Biochemist: The target is the ATP-dependent Clp protease adapter protein ClpS: MTDKAGDWQEHGPQVEEAPPQVKRPPLFKVIILNDDYTPMDFVVEVLQKFFHMDRARATQVMLHVHTRGEGVCGVFSRDVAETKVNQVNDWSRQHEHPLMCTLKEA

The starting binder is a nanobody, numbered sequentially along its chain: EVQLVESGGRLVRTGGSLRLSCAASGRTESIYVVGWFRQAPGKEREVVAAIVLSSGVTWHADFVKGRFTISRDNAKNTVYLQMNSLKPEDTAVYYCAASRPKISPRSWNYWGQGTQVTVSS

Predicted starting complex, target first:
């Protein structure tokens, strides 16, 4: 039994319609939030450990959190951002700190 | 217990320069960050700049970048705010504040009495 292979001539719209515009995958900011209890040195260490900042940059981000209530740690694809959020929150709880890390579409 | 005393506020002309000082005394070993705030009449107090005393790492609000510079002299227990290219909108009472090593806004536990800066047209 032969399928209707005679329809191999594609009558699809190959020229008449513009192709769908491909958007780049969305990027996500990883953000840490101010709280009343987490030591500033711990925040600096988190930024160095998980976001590979040198100490001067990590301290500047920590100061931004302190002065503005939150700070951006980096911008990543969704999967990487979610991994970073989980790593920071898990590490913070292991060290008995309430530091909260979250993500937000950039 | 920490006491903070600001000085240096005065009347200056637009485009002028001024340096504020914040002298700390008492148990200064308990503070980690010093910041400058300002409050114009009818407006909420806003952070201008901050510095980590031990490392000298600084932060400046976007509205003052390139014009204001925070610095410290740990030997004198003093923090400075150098203000250049002053504008009338910089007119405010400037406050020095100090933080213990937490990341909370409530960690600004020590405040000076403020020093008036007035920038004339």
């Amino acid at each position: 039994m032969t399928d209707k292979a005679g329809d191999w001539q594609e009558h699809g719209p190959q020229v008449e319609e513009a192709p769908p515009q491909v958007k780049r995958p969305p990027l996500f900011k990883v953000i840490i939030l101010n709280d009343d209890y987490t030591p500033m040195d711990f925040v600096v260490e988190v930024l160095q450990k998980f976001f590979h900042m040198d100490r001067a940059r990590a301290t500047q981000v920590m100061l931004h959190v302190h002065t503005r209530g939150e700070g951006v740690c980096g911008v990543f694809s969704r999967d990487v951002a979610e991994t970073k959020v989980n790593q920071v929150n898990d590490w913070s709880r292991q060290h008995e700190h309430p530091l909260m890390c979250t993500l937000k579409e950039a | 217990e920490v006491q903070l005393v600001e000085s240096g506020g005065r009347l200056v002309r637009t485009g002028g320069s001024l340096r504020l000082s914040c002298a700390a005394s008492g148990r200064t070993e308990s503070i980690y960050v010093v910041g400058w705030f300002r409050q114009a009449p009818g407006k909420e107090r806003e952070v201008v700049a901050a510095i980590v005393l031990s490392s000298g790492v600084t932060w400046h609000a976007d509205f003052v970048k390139g014009r204001f510079t925070i610095s410290r002299d740990n030997a004198k227990n003093t923090v400075y705010l150098q203000m250049n290219s002053l504008k009338p909108e910089d007119t405010a009472v400037y406050y020095c504040a100090a933080s213990r090593p937490k990341i909370s806004p409530r960690s600004w536990n020590y405040w000076g009495q403020g020093t008036q800066v007035t920038v004339s047209s």

Structural biologist: Every structure and binding outcome here is a computational prediction, and none comes from an assay.

Biochemist: What does P101W do in the binder's CDR3?

Structural biologist: It is predicted to diminish binding, so the starting design remains the current lead. Pro101 makes a backbone-to-backbone hydrogen bond with target Met40, whereas tryptophan loses that bond and rests against target Asp41. Proline's rigid ring may hold the loop in a shape suited to backbone pairing.

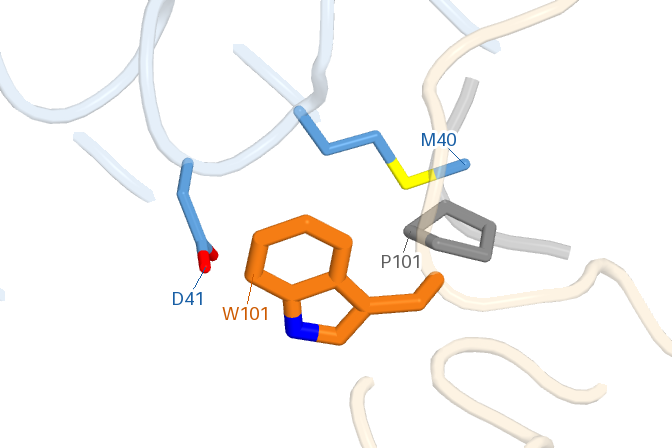
P101W beside target Met40 and Asp41, with the old side chain gray, the new one orange and target residues blue. Each close-up shows one of several predicted models, with close polar atoms joined by dashes; the text goes by what most predictions agree on, which may be fewer bonds.

Biochemist: What about V52L, in CDR2?

Structural biologist: This mutant is predicted to boost binding and becomes the current lead. Valine touches Thr59 and Leu63 on a target helix, while leucine keeps only Thr59. Elsewhere, binder Lys102 gains contact with target Tyr37. The longer side chain may seat the binder a little differently, but its own contacts don't explain the gain.

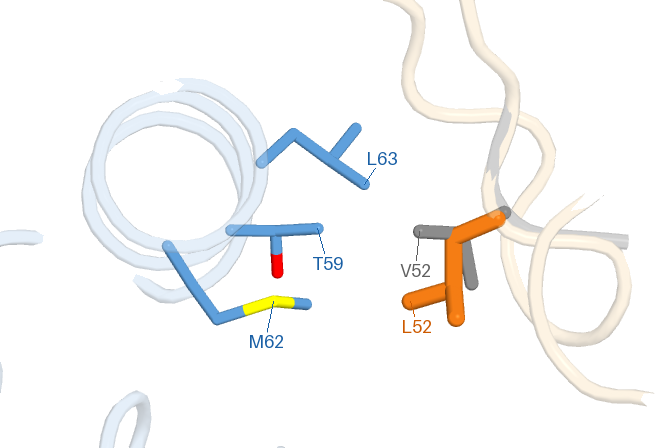
V52L with target Thr59, Met62 and Leu63.

Biochemist: How does I103N in CDR3 fare?

Structural biologist: Predicted binding diminishes sharply, so isoleucine stays. Ile103 nestles among target Asn34, Thr38, Met40, Val43 and Met62, pairing its backbone with those of Asp35 and Thr38. Asparagine merely grazes target Asp36, and binder Pro101, Lys102 and Ser104 lose contacts too. A polar amide probably cannot replace a hydrophobic anchor that steadies the whole loop.

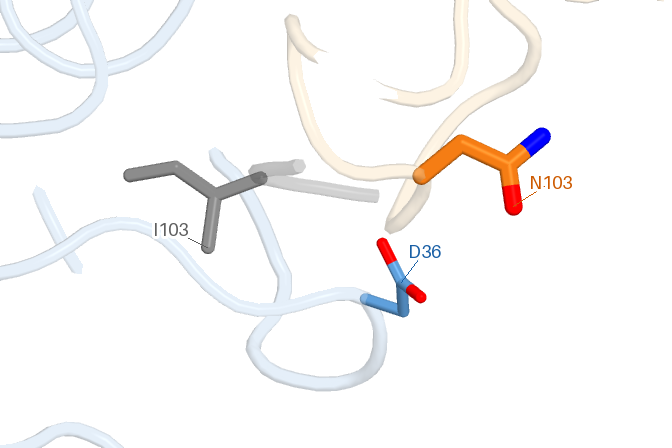
I103N near target Asp36, with the old binder laid onto the new pose.

Biochemist: And W59L, in CDR2?

Structural biologist: That replacement is expected to diminish binding and is set aside. Trp59 covers target Leu63, His64, Thr67 and Arg68 and hydrogen-bonds to His64. Leucine reaches only Leu63 and His64, without the bond. Binder Val47, Thr58 and Ile103 pick up contacts, but these apparently cannot make up for the broad indole ring lying along the helix.

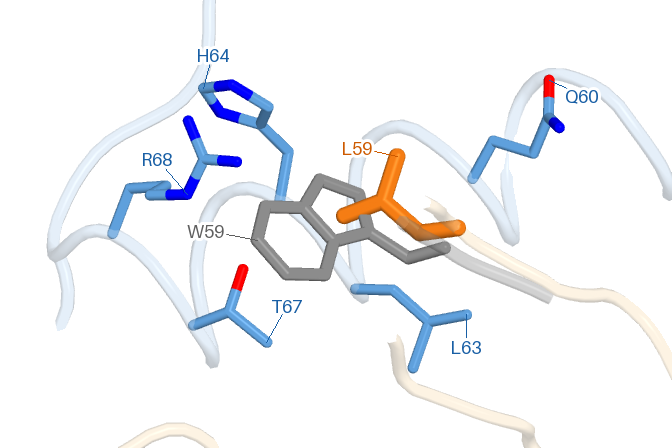
W59L with target Gln60, Leu63, His64, Thr67 and Arg68.

Biochemist: What happens with V33L in CDR1?

Structural biologist: It is predicted to diminish binding greatly, and valine is kept. Both side chains touch target Met40 and Leu63, but with leucine, binder Ser99 and Pro101 lose their hydrogen bonds to target His66 and Met40, respectively. Binder Lys102 also leaves target Tyr37. My inference is that extra bulk in a tight space nudges CDR3 out of position.

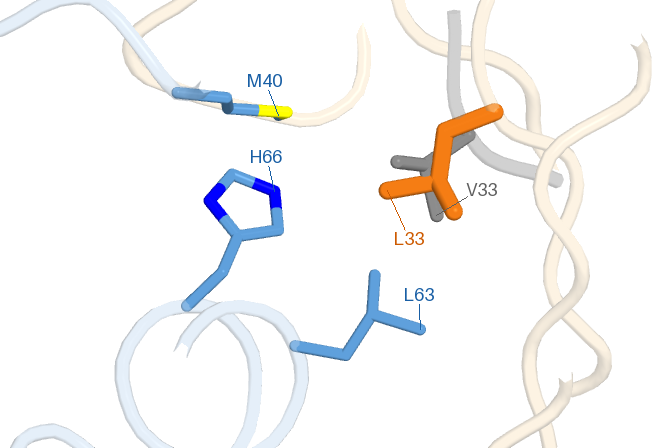
V33L with target Met40, Leu63 and His66.

Biochemist: How about V57D, in CDR2?

Structural biologist: Modelled binding diminishes, leaving the current lead in place. Val57 lies against target Thr59 and Gln60. Aspartate retains only Thr59, although binder Ile103 adds contact with target Asp35. A carboxylate is costly to shield from water, which may make it a poorer fit against this helix.

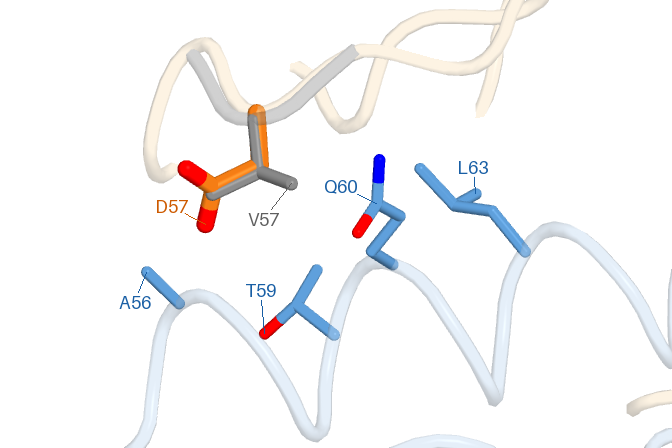
V57D with target Ala56, Thr59, Gln60 and Leu63.

Biochemist: What does V33W do in CDR1?

Structural biologist: It is predicted to diminish binding severely and is not carried forward. Valine fits against target Met40 and Leu63, but the tryptophan mutant cannot be placed reliably, so its contacts are unknown. Taken with leucine, it suggests that this position has little room to spare.

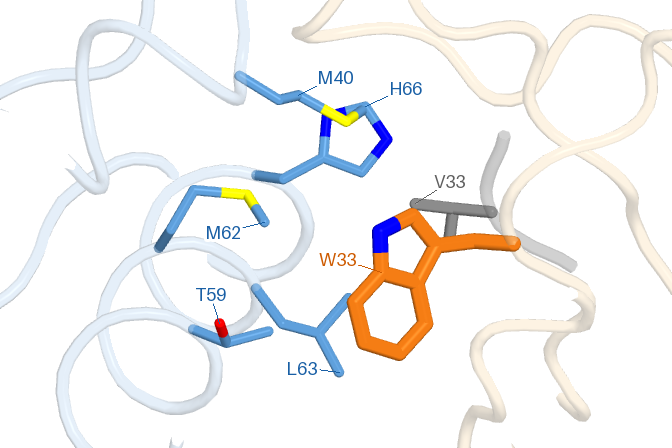
V33W with target Met40, Thr59, Met62, Leu63 and His66.

Biochemist: And R100G, in CDR3?

Structural biologist: This one is predicted to boost binding, and it joins V52L in the current lead. Arginine and glycine both scarcely brush target Met40, so direct contacts offer no explanation. Glycine might let the loop settle more comfortably, or removing a bulky, charged side chain might help.

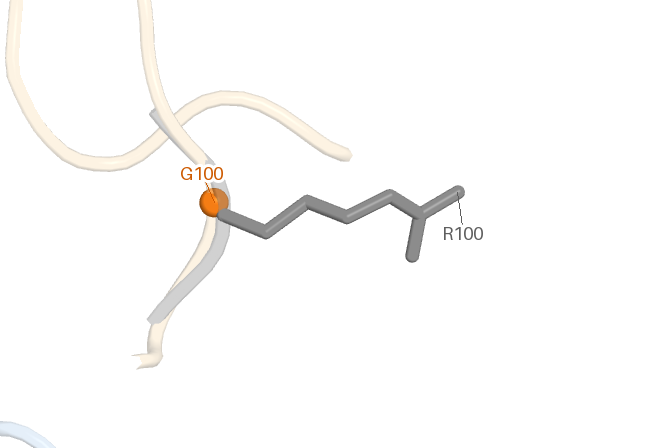
R100G, with no target residue close enough to be drawn.

Biochemist: What is the result for I103R in CDR3?

Structural biologist: Computed binding diminishes greatly, so Ile103 remains. In the current lead it touches target Asn34, Met40, Val43 and Val65 and bonds to the backbone of Thr38. Arginine gives up the valines and that bond, instead meeting target Asp35 and Asp36 and hydrogen-bonding to Asn34 and the Tyr37 backbone. Binder Tyr32 gains contacts while Lys102 loses its hold. As with asparagine, polar chemistry seems a poor substitute for hydrophobic packing here.

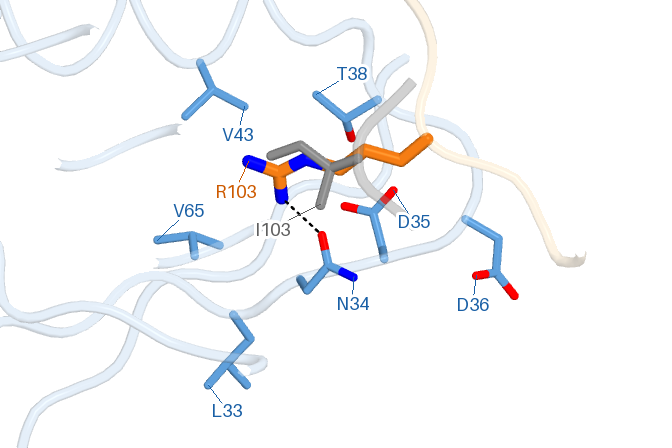
I103R with target residues including Asn34, Asp35, Asp36, Val43 and Val65.

Biochemist: How does V57P in CDR2 compare with the current lead?

Structural biologist: It is expected to diminish binding steeply, and valine stays. Like aspartate, proline keeps target Thr59 and loses Gln60, so that contact may matter, but it doesn't explain the size of the drop. Proline also restricts the backbone and removes its amide hydrogen, which could distort CDR2.

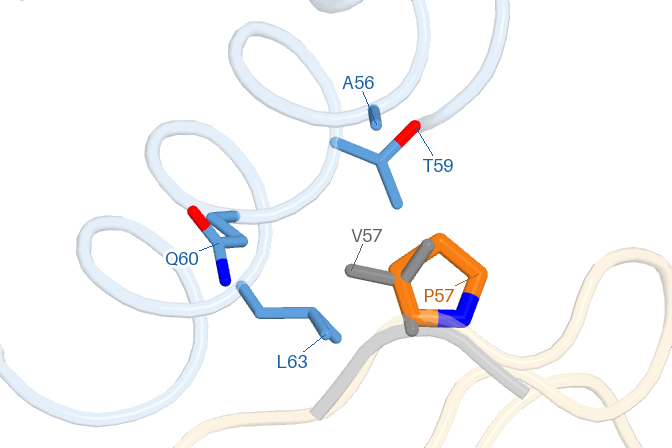
V57P with target Ala56, Thr59, Gln60 and Leu63.

Biochemist: What about K102R, in CDR3?

Structural biologist: Predicted binding is essentially unchanged, so lysine is retained. Both residues lean on target Tyr37 and hydrogen-bond to its backbone. Arginine also reaches target Thr38, to no evident benefit. These long side chains appear to do much the same job.

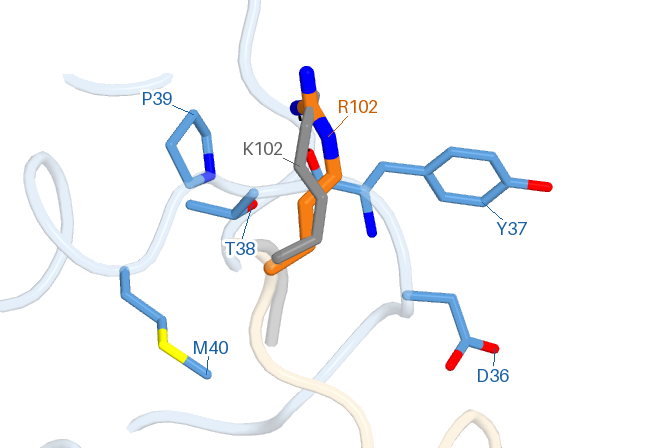
K102R with target Asp36, Tyr37, Thr38, Pro39 and Met40.

Biochemist: And A50Y, in CDR2?

Structural biologist: That mutant is predicted to diminish binding drastically and is dropped. Ala50 only skims target Leu63 and Thr67, and with tyrosine the modelled arrangement is too uncertain to read contacts from. Perhaps the gap facing the helix admits a methyl group but not an aromatic ring.

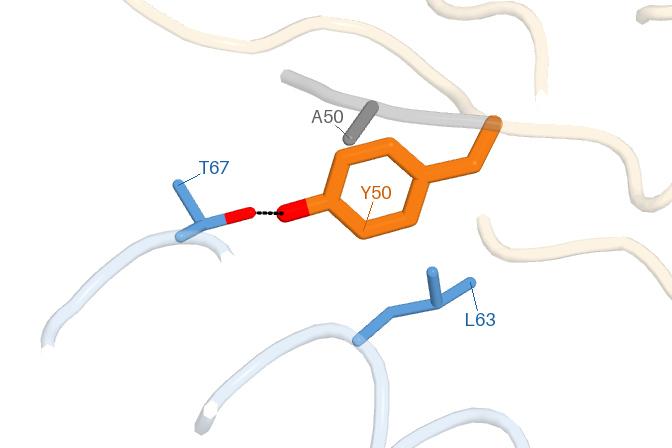
A50Y with target Leu63 and Thr67.

Biochemist: What does S104G do in CDR3?

Structural biologist: It is predicted to boost binding and enters the current lead. Serine hydrogen-bonds with target Asp35, Asp36 and His66, while glycine keeps only the bond from its backbone to His66. Its neighbors rearrange, though. Binder Ile103 and Arg106 gain backbone hydrogen bonds to target Asp36, binder Pro105 shifts from target Asn34 to Asp36, and binder Lys102 loses its bond to target Tyr37. Glycine's small size and flexibility may let the loop wrap more closely around Asp36.

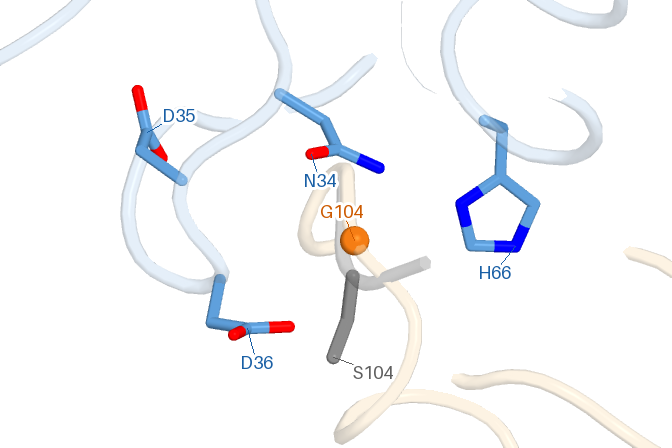
S104G with target Asn34, Asp35, Asp36 and His66.

Biochemist: How does G104Q fare at that same position?

Structural biologist: Binding is predicted to diminish sharply, so glycine stays. The backbone bond to target His66 disappears, and glutamine makes only glancing contact there and with Asn34, Asp35 and Asp36. Binder Val33 and Ile103 gain some packing, but Ile103 loses target Val65 and its backbone bonds to Asp35 and Asp36. This fits a turn that works best without a side chain.

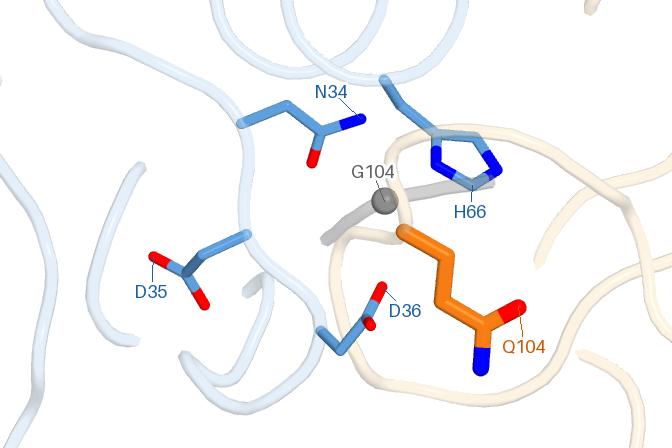
G104Q with target Asn34, Asp35, Asp36 and His66.

Biochemist: What happens with L52P in CDR2?

Structural biologist: Modelled binding holds about level, and leucine is kept. Proline trades target Thr59 for Leu63, while binder Val57 picks up target Ala56, so the changes may offset each other. Since valine touches both Thr59 and Leu63 yet trails leucine, these contacts alone don't account for the preferences here.

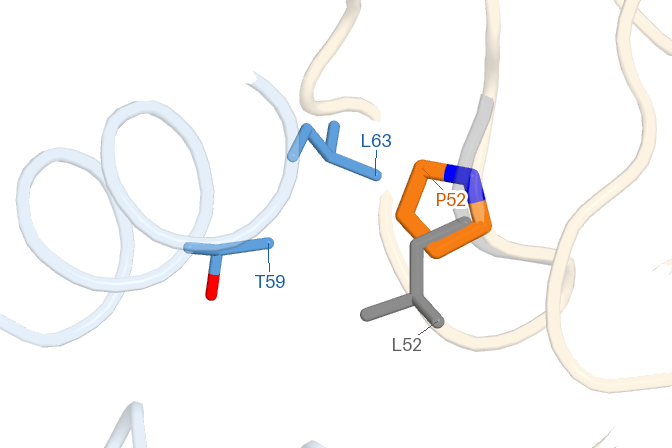
L52P with target Thr59 and Leu63.

Biochemist: And K102L, in CDR3?

Structural biologist: It is predicted to leave binding much the same, so the current lead stands. Lysine rests on target Tyr37, and leucine touches Asp36 and Pro39 as well, while binder Arg106 gains a salt bridge to target Asp36. Lysine, arginine and leucine all maintain contact with Tyr37, and a positive charge at this position seems dispensable.

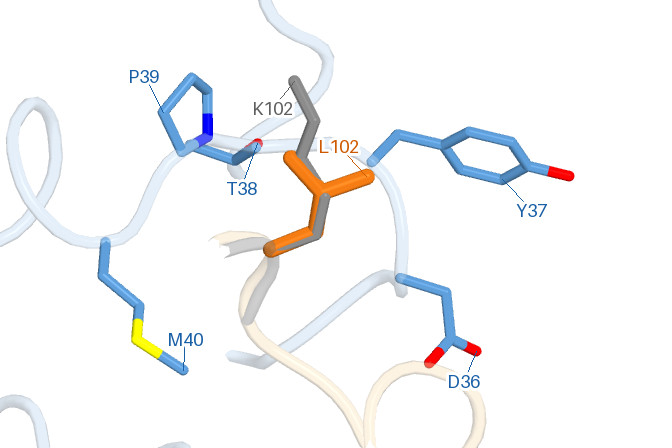
K102L with target Asp36, Tyr37, Thr38, Pro39 and Met40.

Biochemist: Which design comes out best overall?

Structural biologist: The one carrying V52L, R100G and S104G. Together they are predicted to boost binding greatly over the start, and the interface is modelled with confidence. Its sequence is: EVQLVESGGRLVRTGGSLRLSCAASGRTESIYVVGWFRQAPGKEREVVAAILLSSGVTWHADFVKGRFTISRDNAKNTVYLQMNSLKPEDTAVYYCAASGPKIGPRSWNYWGQGTQVTVSS

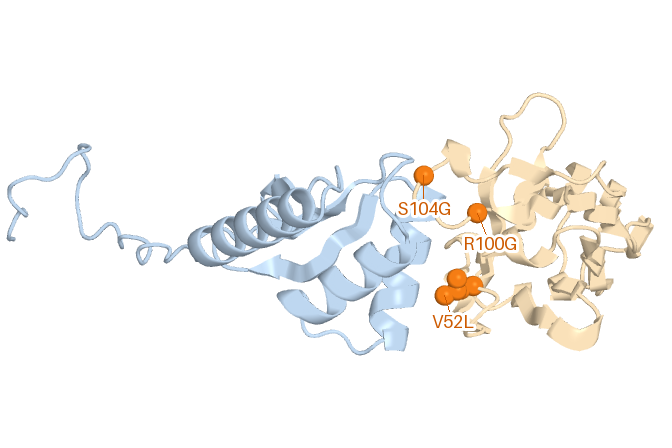
The whole final complex, with the target pale blue, the binder pale orange and side chains that differ from the start as orange spheres.

Biochemist: So what does ClpS want from a binder?

Structural biologist: The predictions favor a CDR3 that pairs its backbone with the target stretch from Asp35 to Met40. Its anchor is hydrophobic Ile103, which reaches target Val43, Met62 and Val65. Around it, they favor proline at binder position 101 and glycine at 100 and 104, while 102 accepts lysine, arginine or leucine against target Tyr37. Binder Pro105 and Arg106 meet target Asp36, and binder Ser99 and Trp108 meet target His66, though no replacement tests those roles.

Along the target helix bearing Thr59 to Arg68, the predictions favor the binder's broad, hydrogen-bonding Trp59, compact valines at 33 and 57, a small alanine at 50, and leucine or proline at 52. They argue against extra bulk at binder positions 33, 50, 101 and 104, polar or charged residues at 103, aspartate or proline at 57, and shrinking Trp59 to leucine.